# Interface Variants of a Nanobody Directed at a Marinomonas Hydrolase-like Domain

The target was the KANL3/Tex30 alpha/beta hydrolase-like domain-containing protein from Marinomonas.

Target sequence, possibly one domain of the protein: MTLPFYVAHGAGAGHLSDFLIQLKQSLQNASSTKVTPVTFDYMTQQEATGKRRPPTQFKRLVVEYEHCLLNETACVVAGKSMGGRVATQLSKLDQVKAIVCYGFPFYPPRKPEKHRLSFLENLEKPCLIIQGTRDPLGNLDWVSQQKLPQNVEIHWVNGADHDFKVLKKYNKDQAEVIEEIAQVTSEWLQKKLILSPS

Starting nanobody (VHH), numbered sequentially along the chain: EVQLVESGGGLVQPGGSLTLSCAASGSTFSLYNFAWYRQAPGKKRELVAGIINNGRTFYMDSVKGRFTISRDNAKNSVYLQMNSLRAEDTAVYYCAARPWDYVGDGPDYWGQGTLVTVSS

The two are predicted to dock like this:
């Protein structure tokens, strides 16, 4: 028995993106568990028509993700960017055992005063955020000044942006970073499965 | 409710080997993840090795390559094979269990511990 992962996409691109294709494969390899893509209806329409569509209302995205979980008894919910923010709102579901965010969008571009820290408050399950230190939607400097709840942990990817691309000086490509964050996710979950935080 | 009983502790010379056993009862063994912890005098209890229900293992850095955790579902038992033992491995060793799908705060089930002394 293993905890299956559900991974939702970000606002602009679905599971056809190179990032999410590789993340799925790397996460399945590192965790030895099934990873199921969550595709929101607006993205299904965008992919079918080739025309860009904005995300639907946030409350509807939460309902769509929840419907993917109706037949699950135990799972991990995850997402990239917007998809991670949606996943945080599923923490009260009994089948949800943990939450993983890949590039949490702490605030809209260049608008830190409109931050989204409230989405991380009152989580009933452990949450891992994997964040690039140069992520324009929540960089190391801004995020380190915030008080996060005890059940929210951050793993920083040094030099990475919102898509986990790193500066040339780090001598890593995106594929190597995706393998690293998949390994970090797997190790975090395994420690949580057998460790008592005391 | 799972109940855990450790055995196999004792006195061993540096460089020696020892096998710890943990017998589990009172619940379905395959529904649990297990770990070995240790506590040296005056120190906090620390995770040594763990094994989840699918057989995947992990180890603290200082024991990698020397210690092996395993489980035997037919015998409802968890083992810790300790090789190349050092004085700093001296501790009380505890078996611990957690439901396979539990993530976060909550109860662990613990044995009463078995003492390992590594000394000349």
């Amino acid at each position: 028995m293993t905890l299956p992962f559900y991974v939702a996409h970000g606002a602009g691109a679905g599971h056809l993106s190179d990032f999410l294709i590789q993340l799925k494969q790397s996460l399945q390899n590192a965790s030895s568990t099934k990873v199921t893509p969550v595709t929101f209806d607006y993205m299904t329409q965008q992919e079918a028509t080739g025309k860009r569509r904005p995300p639907t209302q946030f409350k509807r995205l939460v309902v769509e993700y929840e419907h993917c979980l109706l037949n699950e008894t135990a799972c991990v919910v995850a997402g990239k960017s917007m998809g991670g923010r949606v996943a945080t709102q599923l923490s009260k579901l009994d089948q949800v055992k943990a939450i993983v965010c890949y590039g949490f969008p702490f605030y809209p571009p260049r608008k830190p005063e409109k931050h989204r820290l409230s989405f991380l408050e009152n989580l009933e399950k452990p949450c891992l955020i994997i964040q690039g230190t140069r992520d324009p939607l929540g960089n190391l400097d801004w995020v380190s000044q915030q008080k996060l709840p005890q059940n929210v942990e951050i793993h920083w990817v040094n030099g990475a942006d919102h898509d986990f691309k790193v500066l040339k000086k780090y001598n890593k490509d995106q594929a190597e970073v995706i393998e690293e964050i998949a390994q970090v996710t797997s190790e975090w979950l395994q420690k949580k499965l057998i460790l008592s935080p005391s | 409710e799972v109940q855990l009983v450790e055995s196999g502790g004792g006195l061993v010379q540096p460089g020696g080997s020892l096998t710890l056993s943990c017998a589990a009862s009172g619940s379905t063994f395959s529904l649990y993840n297990f770990a070995w912890y240790r506590q040296a005098p005056g120190k906090k209890r620390e995770l040594v090795a763990g094994i989840i229900n699918n057989g995947r293992t992990f180890y603290m850095d200082s024991v990698k390559g020397r210690f092996t955790i395993s489980r035997d579902n037919a015998k409802n038992s968890v083992y810790l094979q300790m090789n190349s033992l050092r004085a700093e491995d001296t501790a009380v060793y505890y078996c611990a269990a957690r439901p396979w799908d539990y993530v976060g705060d909550g109860p662990d089930y613990w044995g009463q511990g078995t003492l390992v002394t590594v000394s000349s």

All structures and effects on binding described here were computed by predicting each complex and assessing its interface, and none was measured.

## Positions in CDR3 and CDR2

The first trial introduced Y102->R into CDR3 of the starting design, which could not be placed reliably on the target, so the tyrosine had no assignable partners. The binder ended up with worse predicted binding, and the starting design remained the baseline. The variant could not be placed either, which left no structural explanation for the difference.

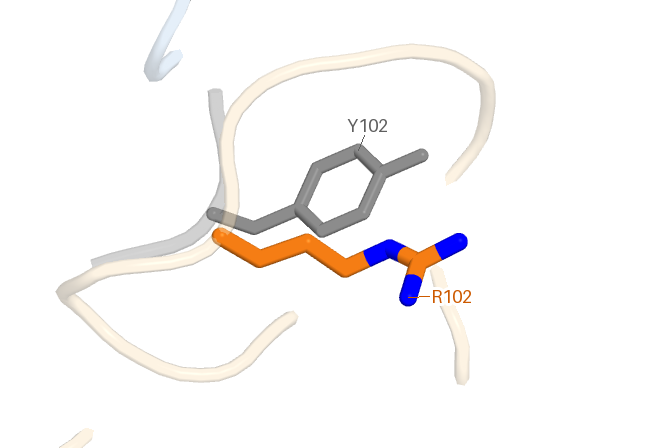
The binder mutation Y102->R, with the old side chain in gray and the new in orange; target residues, blue in the close-ups, were too distant to be drawn here. The close-ups each come from a single predicted structure, whose polar contacts are dashed; a bond that most other predictions lack is treated as absent in the text.

The second trial made I52->V in CDR2, where the contacts of the isoleucine were likewise undefined. The prediction was that binding would probably be compromised, and the mutation was set aside. Valine is shorter by one carbon, but with the complex still uncertain, the result could not be traced to any lost contact.

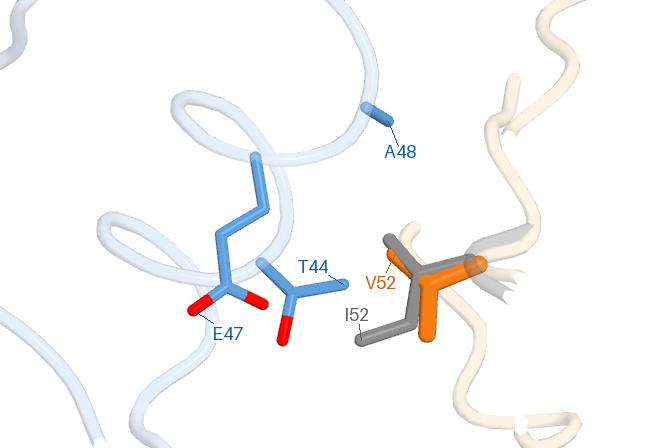
The binder mutation I52->V, with the old binder laid onto the new pose and target residues T44, E47 and A48 drawn.

The third trial applied F58->L, also in CDR2, to a phenylalanine with no established partners. Predicted binding was greatly enhanced, and this variant became the baseline. The nanobody now took up a definite position, with its L58 resting against target I194 in a helix near the C-terminus. The smaller, more flexible leucine may have fitted this hydrophobic surface better than a rigid aromatic ring, although there was no dependable earlier structure for comparison.

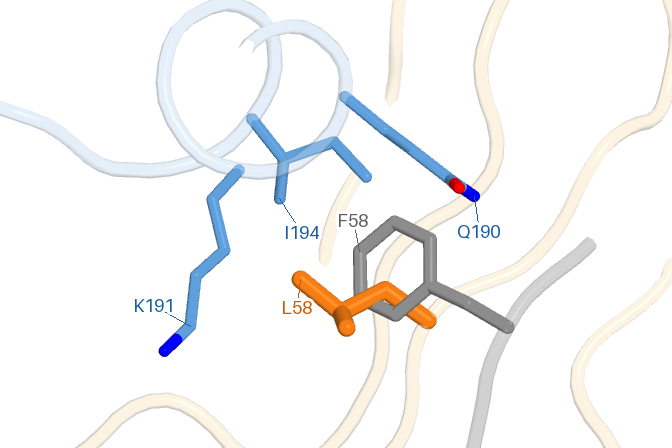
The binder mutation F58->L beside target residues Q190, K191 and I194.

In the fourth trial, G50->A added a methyl group to a CDR2 glycine that only grazed target I194. The mutation was predicted to disfavor complex formation strongly and was not retained. The binder could no longer be positioned with confidence. A plausible reading was that the absence of a side chain at binder position 50 left the room that target I194 needed.

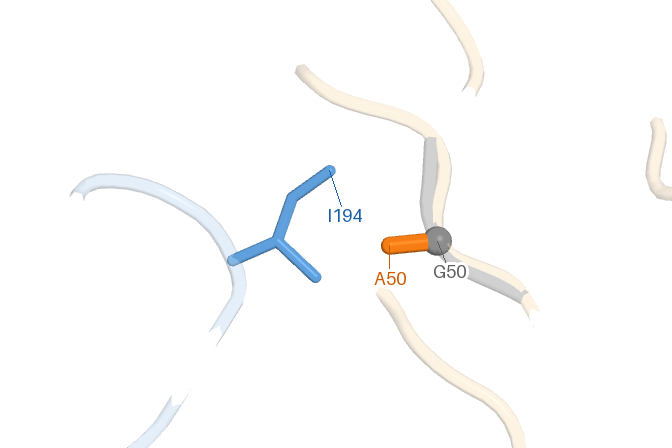
The G50->A variant laid onto the baseline pose, with target residue I194.

## Side chains across the three loops

The fifth trial made V103->F in CDR3, where the valine lay against target K97, P126, K192 and L193. The binder came out worse in predicted binding, so valine was kept. The phenylalanine preserved those contacts and also reached target L3, A98 and L189. A wider set of neighbors was therefore no guarantee of a better interface, perhaps because the ring could be accommodated only at some cost to the fit of the loop.

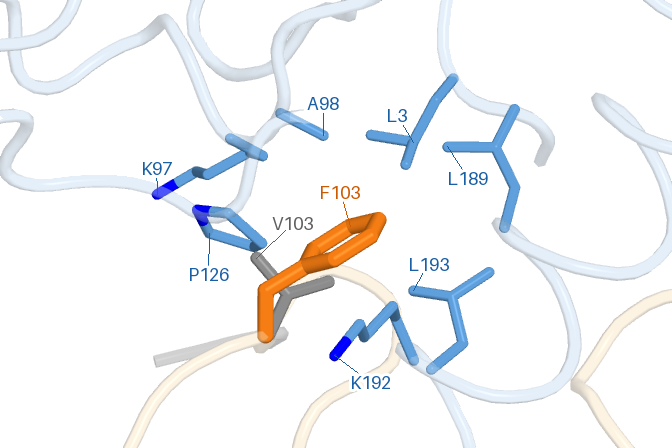
The binder mutation V103->F among target residues L3, K97, A98, P126, L189, K192 and L193.

The sixth trial, N33->F, replaced a CDR1 asparagine that formed a hydrogen bond with the backbone of target L193. Binding was expected to be severely compromised, and the baseline stood. No reliable arrangement of the complex emerged. A phenyl ring cannot reproduce the hydrogen bond of an amide, and its bulk may also have obstructed the close approach of CDR1 to the helix.

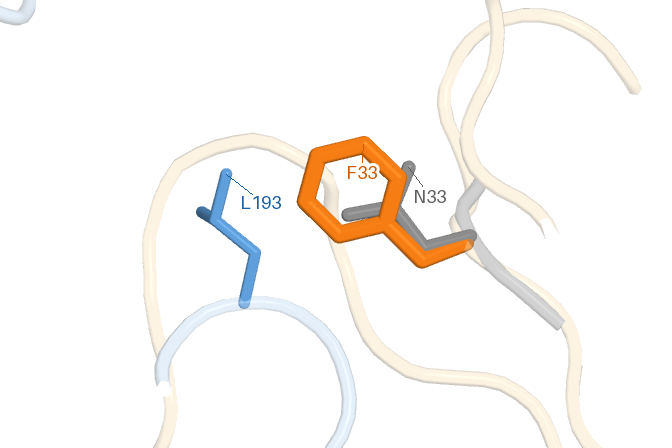
The N33->F variant superimposed on the baseline pose, with target residue L193.

The seventh trial returned to CDR2 with L58->K, exchanging the leucine that rested on target I194. With lysine in place, modelled binding was sharply reduced, and leucine was retained. The variant had no well-defined binding mode, possibly because a charged group was poorly tolerated against the target isoleucine. Taken with the original phenylalanine, this suggested that the position required both hydrophobic character and a suitable shape.

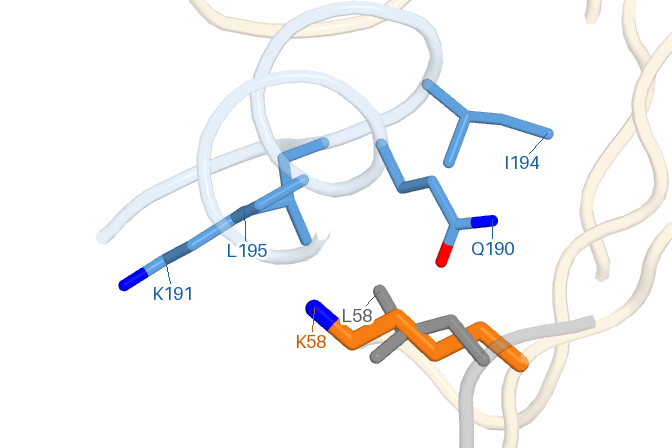
The binder mutation L58->K with target residues Q190, K191, I194 and L195.

## Charged and polar positions in CDR3 and CDR2

The eighth trial introduced R98->K in CDR3, where the arginine was hydrogen-bonded to the backbone of target L195. The mutation was predicted to favor complex formation, and it joined F58->L in the baseline. The lysine kept that bond, formed another with the backbone of target K192 and lay against target L193. Further along the loop, binder V103 gained contact with target L189, and binder G104 formed a hydrogen bond with target K192, backbone to backbone. Since the positive charge was conserved, the benefit probably came from geometry, with the slimmer lysine letting CDR3 settle against the end of the helix.

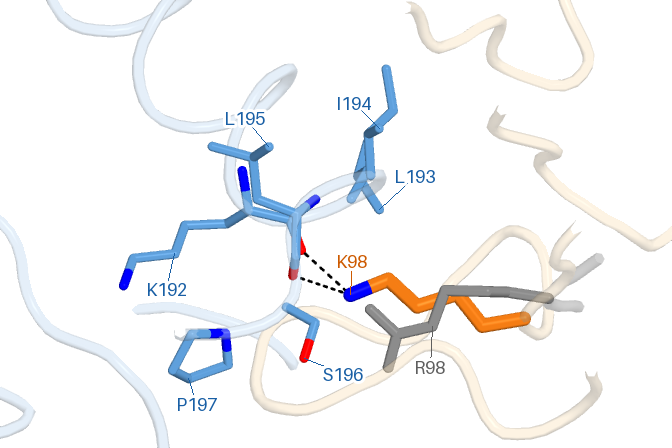
The binder mutation R98->K alongside target residues K192 to P197.

The ninth trial applied Y102->R to this baseline, in which the tyrosine made only glancing contact with target K192 and L193. The binder ended up with better predicted binding, and the arginine was carried forward. It brushed the same residues just as lightly, while binder K98 lost its hydrogen bond to target L195 and binder D105 lost contact with target P197. These changes did not explain the gain. Because the same mutation had been unfavorable in the first trial, its value appeared to depend on the rest of the binder.

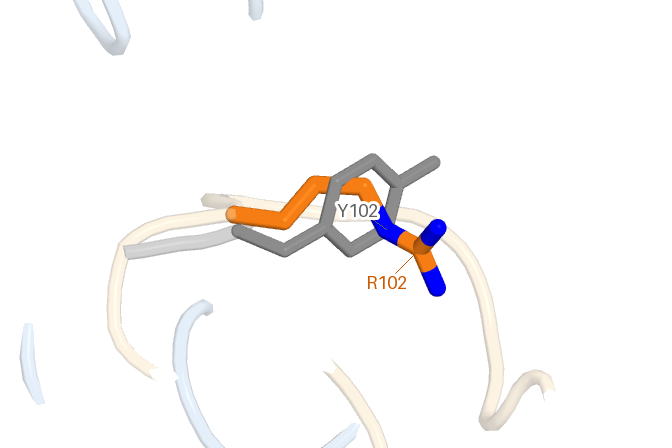
The binder mutation Y102->R, with no target residue near enough to be drawn.

The tenth trial made N53->D in CDR2, at an asparagine hydrogen-bonded to the backbone of target M1. The calculation indicated that binding would be heavily compromised, so the mutation was dropped. The placement of the binder became uncertain. Aspartate is nearly the same size as asparagine, but it is negatively charged and its side chain cannot ordinarily donate a hydrogen bond. Either difference could have upset the contact with the N-terminus of the target chain.

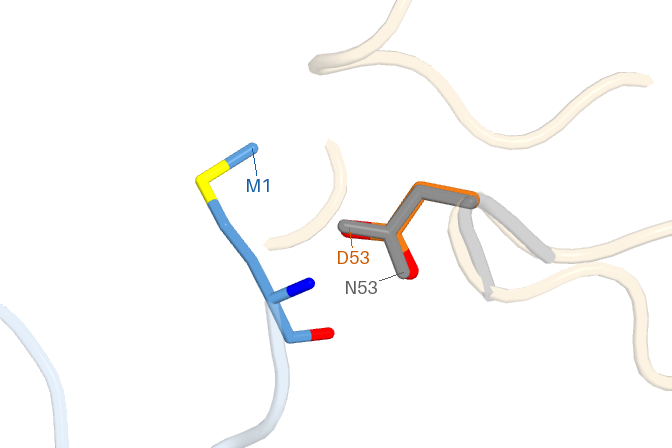
The N53->D variant laid onto the baseline pose, with target residue M1.

In the eleventh trial, D101->F replaced a CDR3 aspartate that lay against target A74 and K97 and formed a salt bridge with the latter. With this mutation applied, predicted binding was greatly reduced, and the baseline was unchanged. No trustworthy complex was obtained. Loss of the charge pair was a likely cause, although crowding by the larger ring could not be separated from it.

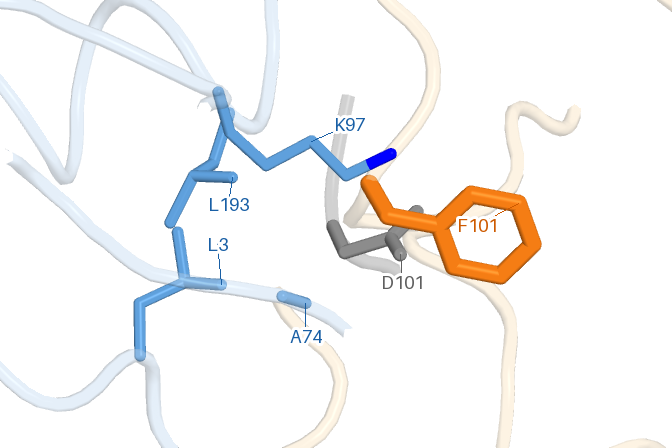
The D101->F variant superimposed on the baseline pose, with target residues L3, A74, K97 and L193.

## The CDR3 segment from V103 to G106

The twelfth trial introduced G106->Y at a glycine that lightly brushed target S196. The mutation was computed to disfavor complex formation by a wide margin, and glycine was kept. The tyrosine found no consistent partner on the target. Glycine permits backbone conformations that are costly for other residues, so the substitution may have distorted the loop while supplying no contact in return.

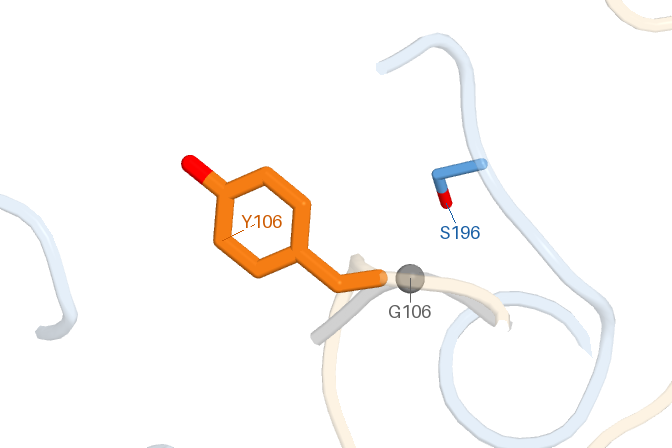
The binder mutation G106->Y near target residue S196.

The thirteenth trial made V103->I, at a valine by then surrounded by target K97, A98, P126, L189, K192 and L193. The binder fared far worse in predicted binding, and valine again stayed. The isoleucine lost contact with target A98 and kept the others. That loss could not account for both substitutions at this position, since phenylalanine had reached A98 and was also unfavorable. A site closely matched to valine was the simpler inference, although the contacts did not explain why so small an addition cost so much.

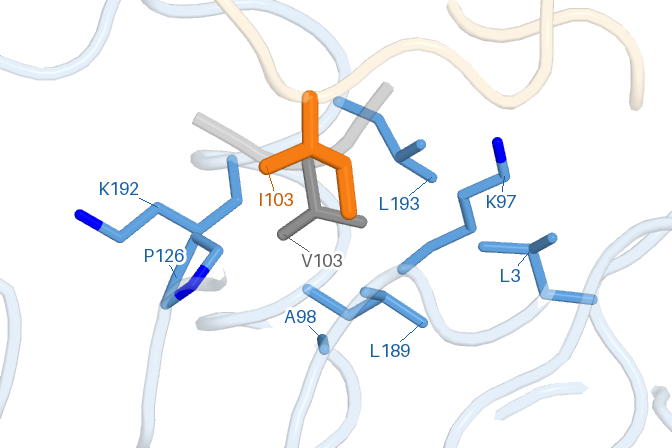
The binder mutation V103->I among target residues L3, K97, A98, P126, L189, K192 and L193.

The fourteenth trial, G104->Y, altered the glycine whose backbone was hydrogen-bonded to that of target K192. Binding was predicted to suffer, and the mutation was not adopted. The tyrosine lay against target K125 and P126, and binder K98 regained its bond to target L195, but the backbone bond from position 104 was gone. The loop had presumably shifted to accommodate the ring, and the added contacts did not appear to compensate for the lost pairing.

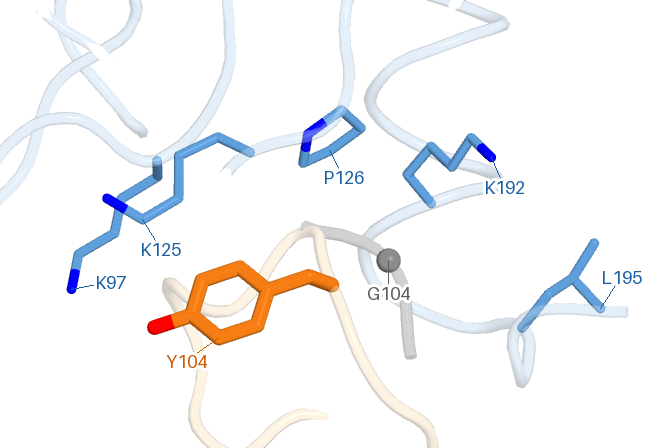
The binder mutation G104->Y with target residues K97, K125, P126, K192 and L195.

The fifteenth trial applied D105->L to an aspartate in marginal contact with target L195 and S196. With leucine present, modelled binding fell steeply, so aspartate was retained. The variant could not be assigned a dependable position. Such light contacts offered little explanation for so large an effect, and the aspartate may instead have supported the conformation or charge balance of CDR3.

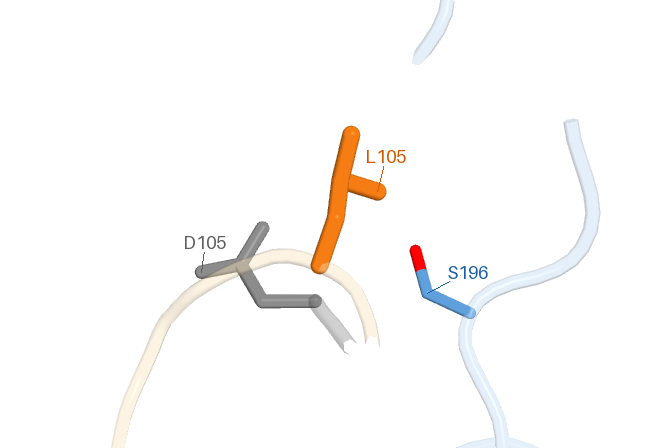
The D105->L variant laid onto the baseline pose, with target residue S196.

## The base and turn of CDR2

The sixteenth trial made G50->I, at the glycine that still only skimmed target I194. The mutation was predicted to weigh heavily against complex formation and was discarded. As with alanine, no convincing placement of the binder was found. Although a hydrophobic side chain would ordinarily complement the target isoleucine, both substitutions pointed to a lack of space at this position.

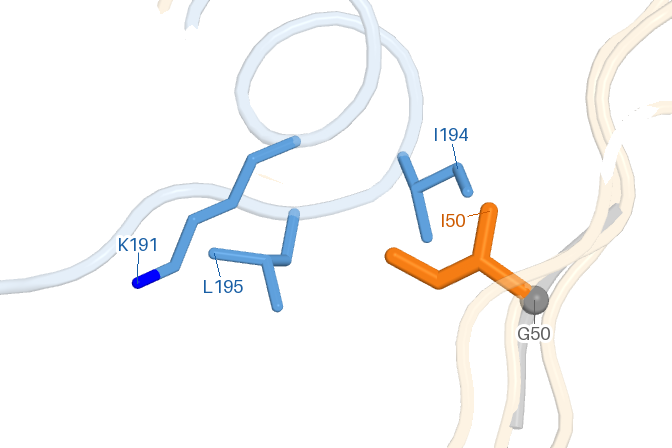
The G50->I variant superimposed on the baseline pose, with target residues K191, I194 and L195.

The seventeenth trial introduced N54->P at an asparagine in faint contact with target M1 and T2. The binder ended up with poorer predicted binding, and the baseline was kept. The proline made the same faint contacts, but its neighbors changed. Binder I52 and L58 both gained contact with target Q190, while binder L58 lost contact with target K191. The hydrogen bonds from binder N53 to target M1 and from the backbone of binder T57 to target Q190 also disappeared. The restricted backbone of proline probably reshaped CDR2 at the expense of these directional interactions.

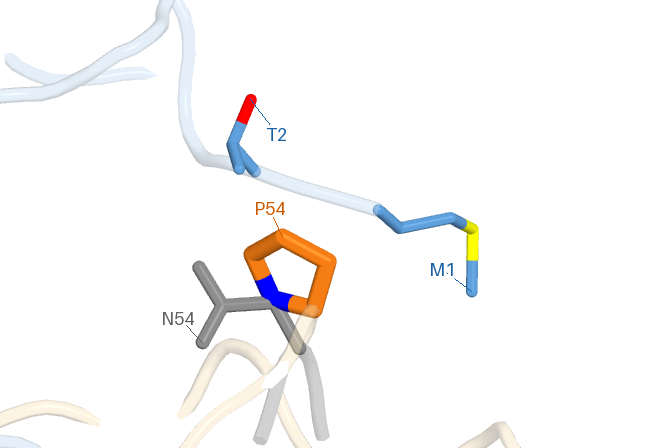
The binder mutation N54->P beside target residues M1 and T2.

## The interface as a whole

The highest-ranked design in the series carried F58->L/R98->K/Y102->R. It was predicted to bind far better than the starting design, and its interface was modelled with moderate confidence.

Its sequence was: EVQLVESGGGLVQPGGSLTLSCAASGSTFSLYNFAWYRQAPGKKRELVAGIINNGRTLYMDSVKGRFTISRDNAKNSVYLQMNSLRAEDTAVYYCAAKPWDRVGDGPDYWGQGTLVTVSS

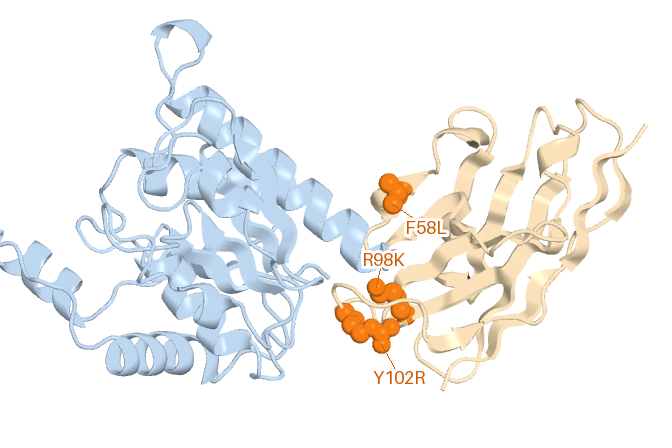
The whole final complex, with the target in pale blue, the binder in pale orange and the side chains that differ from the start as orange spheres.

The predictions favored a binder that fitted closely around the end of the target helix spanning S186 to I194, using aliphatic side chains of modest size. Leucine was preferred at binder position 58, where it joined binder I52 and framework L47 around target I194, while glycine at position 50 appeared to leave the necessary room. Valine was preferred at binder position 103, between the helix and target K97, A98 and P126. Binder W100 covered target M1, T2, L3 and A74, although it was never varied.

Around these contacts, the predictions favored polar groups able to engage the target backbone: binder N33 with target L193, binder N53 with target M1, and binder K98 and the backbone of G104 with target K192. They also favored aspartate at binder position 101, opposite target K97. Binder R56 and T57 added hydrogen bonds to the helix, but their importance was not tested. Arginine at binder position 102 was preferred once L58 and K98 were present, and aspartate was preferred to leucine at 105, in neither case for a reason evident from the contacts.

The changes to avoid in the binder, on this computed evidence, were side chains added to G50, G104 or G106, enlargement of V103, phenylalanine or lysine at position 58, proline at position 54, and substitutions that gave up the polar interactions of N33, N53 or D101. Throughout, predicted binding appeared to benefit more from a close fit and well-placed polar groups than from added bulk.